# Interface edits in an antibody Fv against a DUF1905 protein

The target was a DUF1905 domain-containing protein from an unclassified Cryobacterium, possibly represented here by a single domain. The site was a mostly helical surface with adjoining loops, bearing aliphatic, basic and acidic side chains.

Target sequence: MPRFTTNLLQNGNNVGIVIPDAVVAELGGGDAVEVTIVRDDEPREVEVPPTLALALAEDSDATAAWNRLSYSRRKEYARAIADAKGDDTRARRVGKTIADLRGVS

Starting Fv: VH: EVQLQQSGVELVRAGSSVKMSCKASGYTVTFLGMNWVKQRPGQGLEWIGYNFGLLDFTTYNEKFKGKTTLTVDKSSNTAYMQLRSLTSEDSAVYFCAREFERKPETDEDYWGQGTTLTVSS VL: DIQMTQIPSSLSASLGDRVSISCRASQDVKYDLNWYQQKPDGTIKLLIYFGDYLASGVPSRFSGSGSGTDYSLTISNLEQEDIATYFCQQDDDSPATFGGGTKLEIK

The two are predicted to dock like this:
């Protein structure tokens, strides 16, 4: 069963979707199909903790590395910083995150 | 090549203050955190505190709060540690150590050579 | 503060031996445990980070293991250059804390 994500398109009074060529090839032409459409509510953005955001704003190399991270890696760093019990530990975890990011290039 | 060059041996009187330096080369000192570590003769290592110059953030081991001030000077690319109200308990070797990168391909570690402080009565 | 208990405090072994050093934390440090080597001239370098990752340039005869509160450093095929004092350190929670050290001597 093929599954894909796409955007709703407006064309005058009509609304539609474009089915990827690979999905069309898998299904075959000419047959009736049942289509299930659901809103894709899965988050793709990670809320950047404030102290990390400040550090990234001052360090373009680290920001570039941050933006190249996978969603799961960004989430791990953000969770570790957010879960710190005190400000001292949080700042240390931000410092470690920046060091890791500068090492990725 | 990254290097941390610490200031030389210090012999100072009890009750006075001293300011030690840790000059970085090969990178900009404010972009990575700097740790400071104390080692008394024949004893283990104690973490003193941490300065992250980019955010002007400093945190101290509570044991050393009030005794120490950690600063960084971007123009000279040098980190500093000041110790005040010196006693014989402050006689030790003091190290600066840069935050290491925790990636397998870039996990380089940089420690200064240490500054020996002797406090005389 | 997280207390780090390191045993033994000193160790005497022969060239070629396999030795292990134990480090116990007073609470889970989530693998954020490092091992350092201090040579007799006082210089310090990182050996193992995050529990079991070998630092760059460190011989593979050094290895780390453990989890939670209990970690170990193992040195296989002991060599003369391994004469040093070894320290564990947690950096999971501030302040960072070190074990008391293990002084290794070769007979």
């Amino acid at each position: 069963m093929p599954r894909f994500t796409t955007n709703l398109l407006q064309n005058g009074n009509n609304v539609g979707i474009v089915i990827p060529d690979a999905v069309v090839a898998e299904l075959g032409g000419g047959d009736a199909v049942e289509v299930t459409i659901v809103r894709d509510d899965e988050p793709r953005e990670v809320e950047v903790p404030p102290t990390l955001a400040l550090a990234l704003a001052e360090d373009s190399d680290a920001t570039a590395a941050w933006n190249r991270l996978s969603y799961s890696r960004r989430k791990e760093y953000a969770r570790a910083i957010a879960d710190a019990k005190g400000d001292d530990t949080r700042a240390r975890r931000v410092g470690k995150t920046i060091a890791d990011l500068r090492g990725v290039s | 090549e990254v290097q941390l060059q610490q200031s030389g041996v210090e012999l100072v009187r009890a009750g006075s203050s001293v300011k030690m330096s840790c000059k970085a080369s090969g990178y900009t000192v404010t972009f990575l955190g700097m740790n400071w570590v104390k080692q008394r003769p024949g004893q283990g290592l104690e973490w003193i505190g941490y300065n992250f110059g980019l955010l002007d953030f400093t945190t101290y081991n509570e044991k050393f709060k009030g005794k120490t001030t950690l600063t960084v000077d971007k123009s000279s690319n040098t980190a500093y540690m000041q110790l005040r109200s010196l006693t014989s308990e402050d006689s030790a070797v003091y190290f600066c150590a840069r935050e290491f990168e925790r990636k397998p391909e870039t996990d380089e570690d940089y420690w200064g050579q240490g500054t020996t402080l002797t406090v005389s009565s | 503060d997280i207390q780090m208990t390191q045993i033994p405090s000193s160790l005497s072994a022969s060239l070629g031996d396999r030795v292990s050093i134990s480090c116990r934390a007073s609470q889970d440090v989530k693998y954020d445990l490092n091992w350092y080597q201090q040579k007799p001239d006082g210089t310090i370098k990182l050996l193992i980070y995050f529990g079991d990752y070998l630092a760059s340039g460190v011989p593979s005869r050094f290895s780390g293991s453990g989890s939670g509160t209990d970690y170990s450093l193992t040195i296989s095929n002991l060599e003369q250059e391994d004469i040093a004092t070894y320290f564990c350190q947690q950096d999971d929670d501030s302040p960072a804390t070190f074990g008391g050290g293990t002084k290794l001597e070769i007979k």

All structures were computer models, and effects on binding were predicted from them rather than measured. Binder residues are marked VH or VL and numbered sequentially along each chain. Each mutant was built on, and compared with, the best design so far, termed the working design.

## VH p.Leu54Pro and p.Glu101Gln

With VH p.Leu54Pro in CDR-H2 and p.Glu101Gln in CDR-H3, the Fv was expected to be a much stronger binder than the starting design. VH Leu54 had rested against target Ala55 and Glu58, whereas proline reached only Ala55. VH Gln101 kept the glutamate's contact with target Gly103 and added a hydrogen bond to the backbone of target Ala99. An amide can donate such a bond and a carboxylate cannot, although neither edit was tested alone. Both were carried forward.

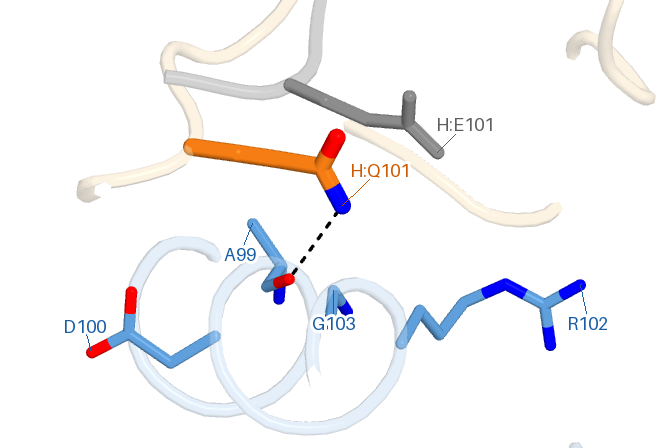
VH p.Glu101Gln beside target Ala99, Asp100, Arg102 and Gly103, with the old side chain in gray, the new one in orange and target residues in blue. The close-ups each come from a single predicted structure, whose polar contacts are dashed; the discussion ignores those that don't recur across predictions.

## VH p.Phe52Met

The CDR-H2 mutant VH p.Phe52Met was expected to be a much weaker binder. VH Phe52 had lain against target Ala55, Val94, Gly95 and Ile98, and with methionine the complex could not be modelled reliably. A flat, rigid ring probably suited the surface around the glycine better than a flexible chain, even a hydrophobic one. Phenylalanine was retained.

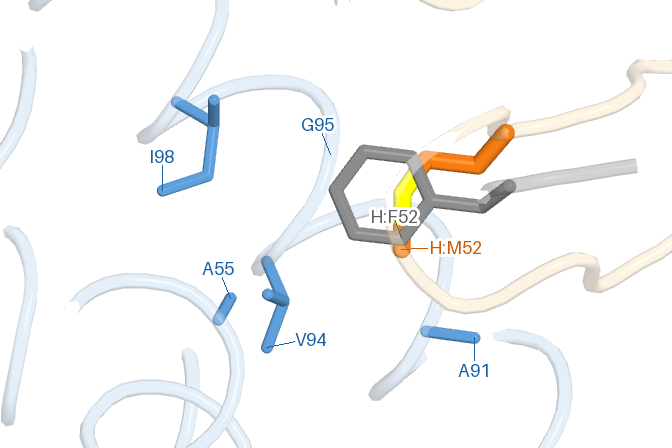
VH p.Phe52Met with target Ala55, Ala91, Val94, Gly95 and Ile98.

## VH p.Phe52Gln

VH p.Phe52Gln was also expected to give a much weaker binder. No dependable arrangement replaced the ring's nonpolar contacts. Glutamine is polar, but the similar result with methionine suggested that losing the ring was the shared problem. The edit was dropped.

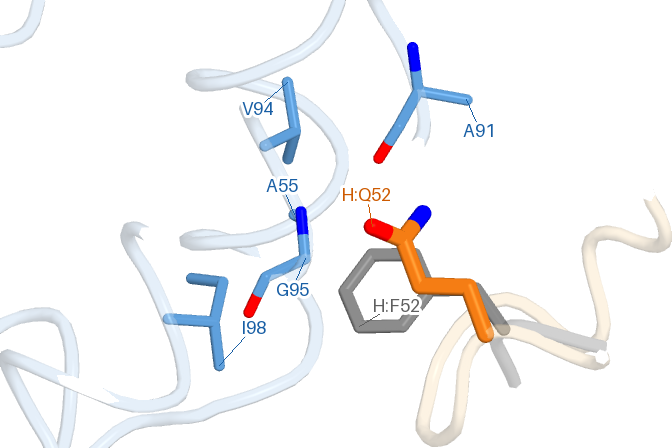
VH p.Phe52Gln overlaid on the working design's pose, with target Ala55, Val94, Gly95 and Ile98.

## VL p.Ser94Asp

A weaker binder was expected from VL p.Ser94Asp in CDR-L3. Serine had contacted target Asp88 and bonded to target Thr89 through its backbone. Aspartate formed hydrogen bonds along the target backbone from Asp87 to Thr89, but brought its negative charge close to Asp88. The Fv shifted, and VH Phe52 lost target Val94. Repulsion and displacement may have outweighed the new bonds, and the edit was not kept.

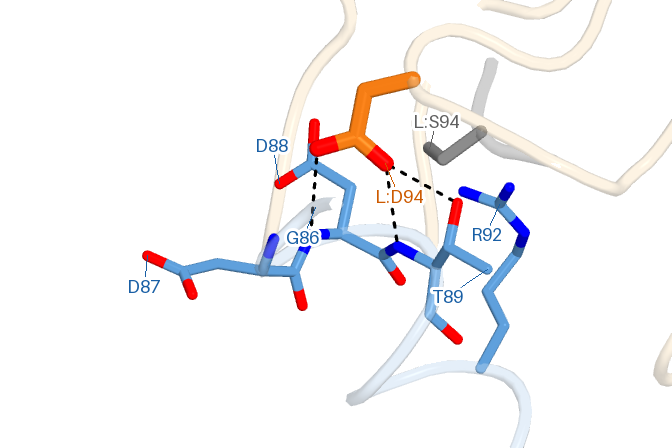
VL p.Ser94Asp with target Gly86, Asp87, Asp88, Thr89 and Arg92.

## VH p.Phe57Leu

VH p.Phe57Leu in CDR-H2 left predicted binding about the same. The ring had covered target Asp88 and Ala91, while leucine only grazed target Thr51, and the hydrogen bond from VH Thr59 to target Asp88 disappeared. The contacts did not explain why these losses cost so little. The working design stayed as it was.

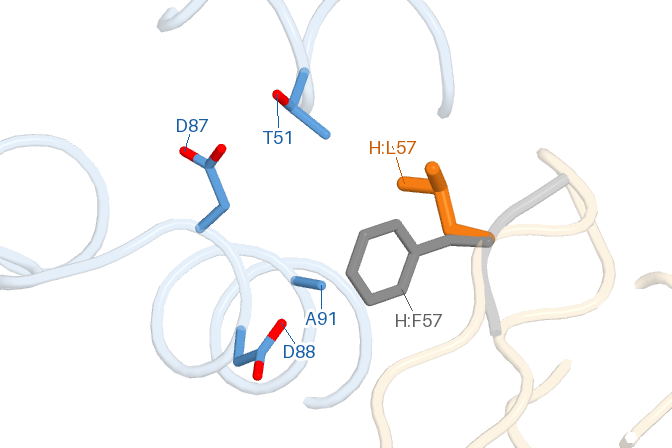
VH p.Phe57Leu with target Thr51, Asp87, Asp88 and Ala91.

## VH p.Asn35Ser and p.Thr59Pro

The mutant combining VH p.Asn35Ser in CDR-H1 with p.Thr59Pro in CDR-H2 was expected to be a far weaker binder. VH Asn35 had hydrogen-bonded to target Arg92, and VH Thr59 to target Asp88. Neither replacement held a lasting contact, and the Fv moved, separating VH Phe31 from target Arg102. Serine's shorter reach or proline's lack of a hydroxyl could have contributed. Both edits were discarded.

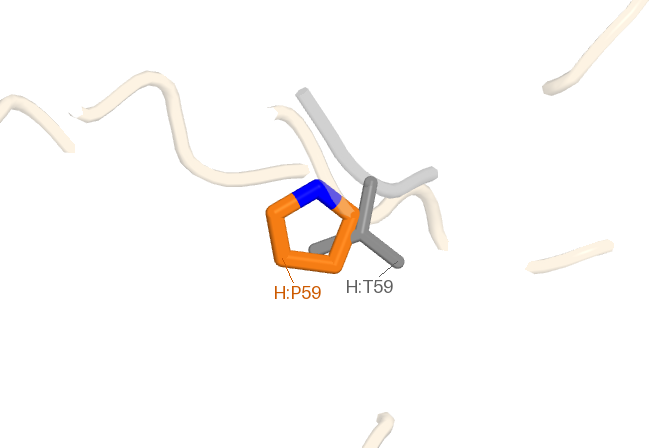
VH p.Thr59Pro, with the earlier binder overlaid on the new pose and no target residue near enough to draw.

## VL p.Ser94Thr

A stronger binder was expected from VL p.Ser94Thr. Threonine preserved serine's contact with target Asp88 and its backbone bond to target Thr89, and added hydrogen bonds to target Thr89 and Arg92. The pose adjusted, bringing VH Leu32 onto target Ile98 while VH Gln101 lost its bond to target Ala99. The branched side chain plausibly held a hydroxyl in a useful orientation without aspartate's charge. This edit joined the working design.

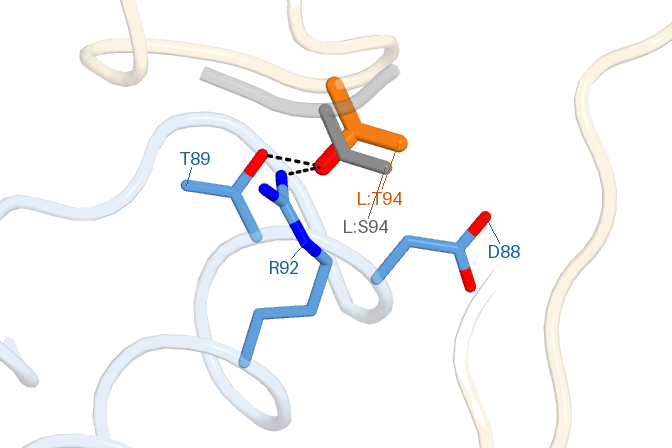
VL p.Ser94Thr with target Asp88, Thr89 and Arg92.

## VH p.Asp107Ser and VL p.Asp92Tyr

Together, VH p.Asp107Ser in CDR-H3 and VL p.Asp92Tyr in CDR-L3 were expected to yield a comparable binder. VH position 107 had no persistent target contact before or after. VL Tyr92 gave up the salt bridge to target Arg93 but lay against that arginine and kept the backbone hydrogen bond, perhaps an even exchange. Neither edit was adopted from this mutant.

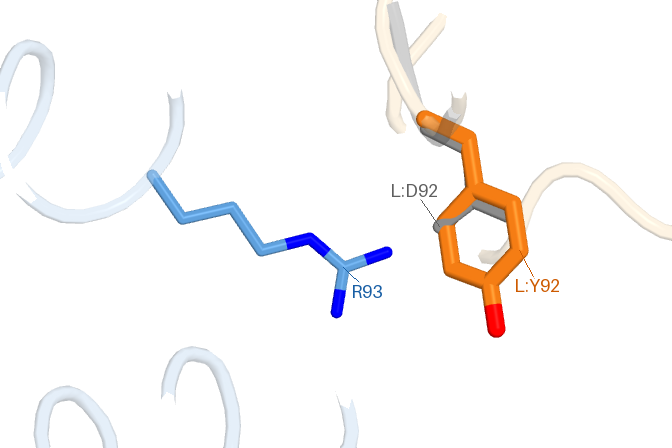
VL p.Asp92Tyr beside target Arg93, with the earlier binder overlaid on the new pose.

## VH p.Pro54Leu and VL p.Ala96Val

The reversion VH p.Pro54Leu, paired with VL p.Ala96Val in CDR-L3, was expected to make a weaker binder. VH Leu54 regained target Glu58 alongside Ala55, and VL Val96, like alanine, only brushed target Arg92. The Fv shifted, and VH Phe52 lost target Ala55 and Val94, which may have accounted for the decline. The pair was set aside.

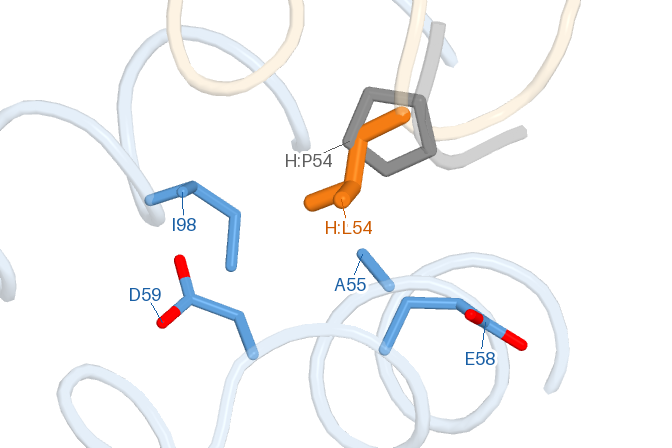
VH p.Pro54Leu with target Ala55, Glu58, Asp59 and Ile98, the earlier binder overlaid on the new pose.

## VL p.Ala96Val

On its own, VL p.Ala96Val was expected to produce a much weaker binder. Contact with target Arg92 remained marginal, yet the pose changed, and VH Phe31, Leu32 and Phe52 lost target Asp59, Ile98 and Ala55, respectively. The extra bulk may have altered how the Fv sat on the site. Valine could therefore explain the preceding result without any harm from VH Leu54. Alanine stayed.

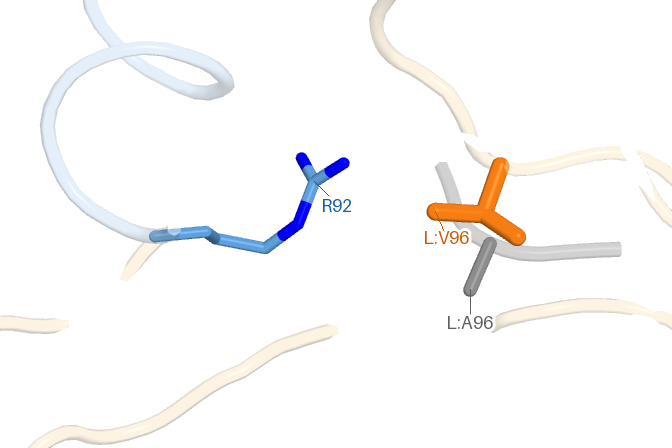
VL p.Ala96Val beside target Arg92.

## VH p.Leu55Pro and VL p.Asp32His

With VH p.Leu55Pro in CDR-H2 and VL p.Asp32His in CDR-L1, the mutant was expected to be a far weaker binder. VH Leu55 had nestled among target Leu54, Ala55, Ala91 and Val94, whereas VL Asp32 had no stable contact in the working design. The mutant could not be placed with confidence. Loss of the leucine's hydrophobic fit was a plausible cause, though it was not isolated. Neither edit was kept.

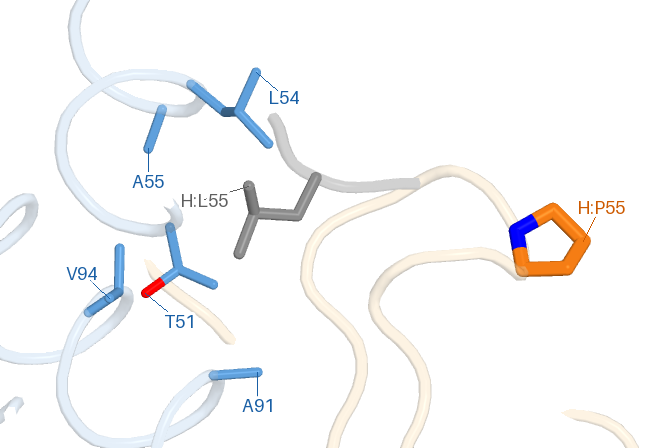
VH p.Leu55Pro overlaid on the working design's pose, with target Leu54, Ala55, Ala91 and Val94.

## VH p.Leu55Asp, p.Lys103His, p.Thr106Arg and VL p.Asp91Trp

A much weaker binder was expected when VH p.Leu55Asp, p.Lys103His and p.Thr106Arg were combined with VL p.Asp91Trp. In CDR-H3, VH Lys103 had skimmed target Asp100 and VH Thr106 had hydrogen-bonded to it. In CDR-L3, VL Asp91 had formed salt bridges with target Arg92 and Lys96. No reliable complex emerged for the mutant. Removing those bridges and placing VH Asp55 at a nonpolar patch were both likely liabilities, but their effects could not be separated. The set was rejected.

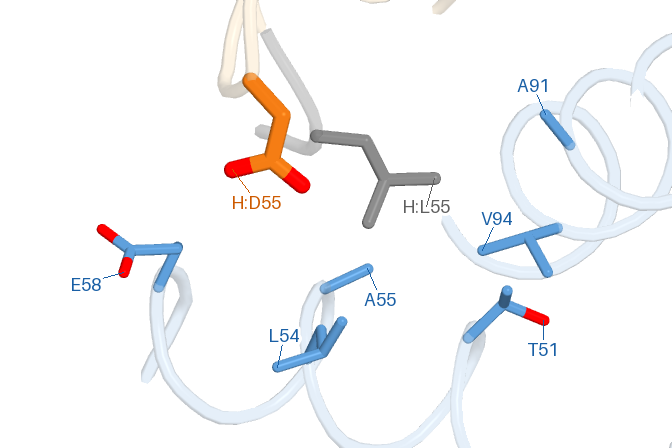
VH p.Leu55Asp overlaid on the working design's pose, with target Leu54, Ala55, Glu58, Ala91 and Val94.

## VH p.Pro104Glu and VL p.Asp92Tyr

The mutant carrying VH p.Pro104Glu in CDR-H3 and VL p.Asp92Tyr was expected to bind about as well as the working design. VH Glu104 lost proline's contact with target Arg73, and VL Tyr92 kept only the backbone bond to target Arg93. Gains elsewhere, including a salt bridge from VL Asp32 to target Lys96, may have compensated. The working design was unchanged.

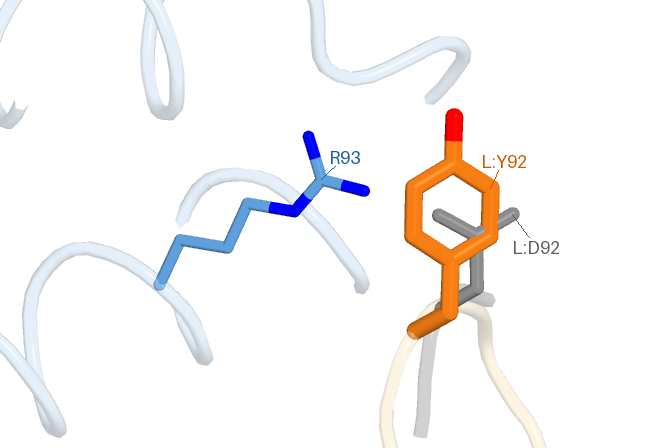
VL p.Asp92Tyr beside target Arg93.

## VH p.Thr30Lys, p.Leu32Phe, p.Gly53Pro and VL p.Asp92Tyr

Combining VH p.Thr30Lys, p.Leu32Phe and p.Gly53Pro with VL p.Asp92Tyr was expected to give a stronger binder. In CDR-H1, VH Phe32 lay against target Ala99 and Arg102, where leucine had met Ile98 and Ala99. VH Lys30 in the same loop and VH Pro53 in CDR-H2, like their predecessors, made no lasting contact. VL Tyr92 again lost the salt bridge to target Arg93 but kept the backbone bond.

As the pose shifted, VH Gln101 regained its bond to target Ala99, while VH Leu55 lost target Ala91 and Val94. A ring beside arginine or a stiffer CDR-H2 might have helped, but no single edit could be credited. All were carried forward.

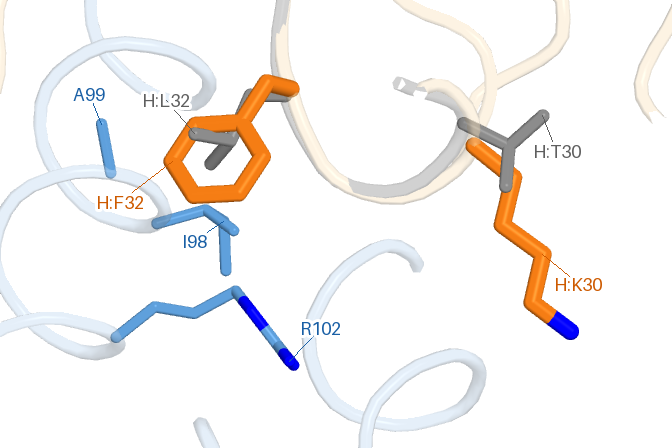
VH p.Leu32Phe and p.Thr30Lys with target Ile98, Ala99 and Arg102.

## VH p.Phe52Arg and p.Pro104Val

VH p.Phe52Arg with p.Pro104Val was expected to make a far weaker binder. VH Phe52 had covered target Ala55, Gly95 and Ile98, while VH Pro104 had scarcely reached target Gly103. The mutant's placement was uncertain. Given the earlier results at VH position 52, loss of the ring was the likelier cause. Both edits were dropped.

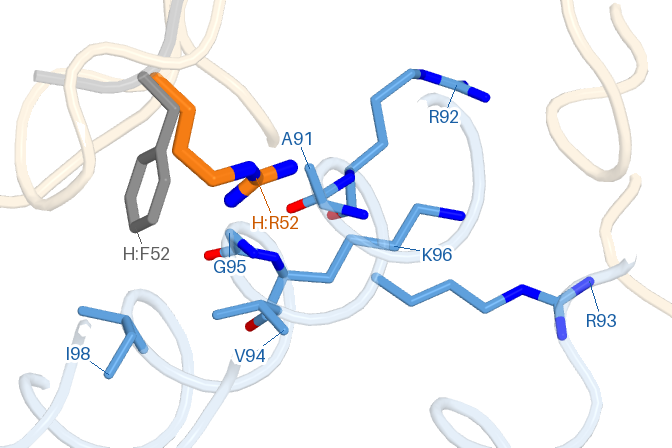
VH p.Phe52Arg overlaid on the working design's pose, with target residues including Arg92, Val94, Gly95, Lys96 and Ile98.

## VH p.Tyr50Phe

The CDR-H2 mutant VH p.Tyr50Phe was expected to be a weaker binder. Either ring leaned on target Arg92, and VH Pro54 and Leu55 even gained contacts, so the contacts did not explain the result. The hydroxyl may have suited the polar surroundings of the arginine. Tyrosine was retained.

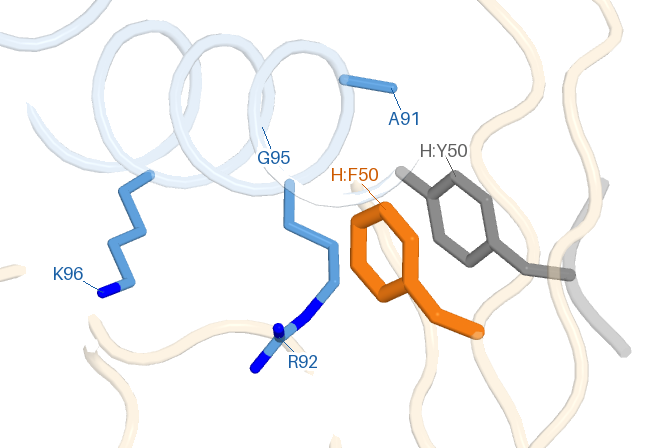
VH p.Tyr50Phe with target Ala91, Arg92, Gly95 and Lys96.

## The resulting design and the target's preferences

The best design carried VH p.Thr30Lys, p.Leu32Phe, p.Gly53Pro, p.Leu54Pro and p.Glu101Gln, with VL p.Asp92Tyr and p.Ser94Thr. Its interface was modelled with confidence, and it was expected to be a much stronger binder than the starting Fv.

Final Fv: VH: EVQLQQSGVELVRAGSSVKMSCKASGYTVKFFGMNWVKQRPGQGLEWIGYNFPPLDFTTYNEKFKGKTTLTVDKSSNTAYMQLRSLTSEDSAVYFCAREFQRKPETDEDYWGQGTTLTVSS VL: DIQMTQIPSSLSASLGDRVSISCRASQDVKYDLNWYQQKPDGTIKLLIYFGDYLASGVPSRFSGSGSGTDYSLTISNLEQEDIATYFCQQDYDTPATFGGGTKLEIK

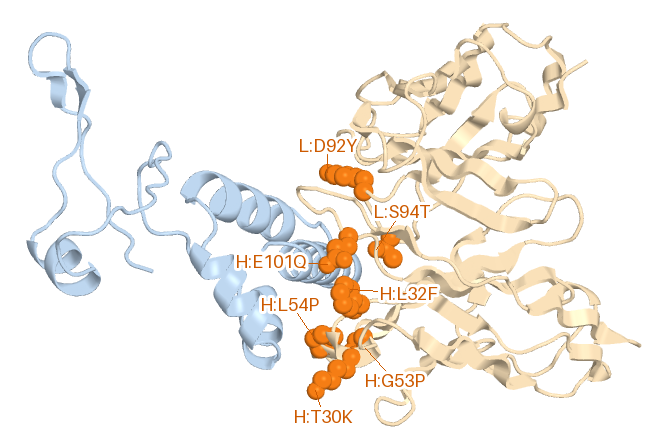
The final complex, with the target in pale blue, the binder in pale orange and side chains that differ from the start as orange spheres.

The predictions favored hydrophobic cover for target Leu54, Ala55, Gly95 and Ile98, supplied by an aromatic ring at VH Phe52 and, on less direct evidence, an aliphatic chain at VH Leu55. Nearby, the rings of VH Phe31 and Phe32 met target Arg102, and the neutral amide of VH Gln101 bonded to the backbone of target Ala99.

On the polar side, the favored design set acidic VL Asp91 against target Arg92 and Lys96, VL Asp32 against target Lys96, and basic VH Arg102 against target Asp100. Around target Asp88, Thr89 and Arg92, it used the uncharged, hydroxyl-bearing VL Thr94, VH Thr59 and VH Tyr50. VH position 57 and VL position 92 appeared more tolerant of change.

The predictions disfavored replacing the VH Phe52 ring with a flexible chain, placing an acid at VL position 94, enlarging VL Ala96 to valine and removing the VH Tyr50 hydroxyl. Proline or aspartate at VH position 55, proline at VH position 59 and tryptophan at VL position 91 also looked best avoided, although each was seen only alongside other edits.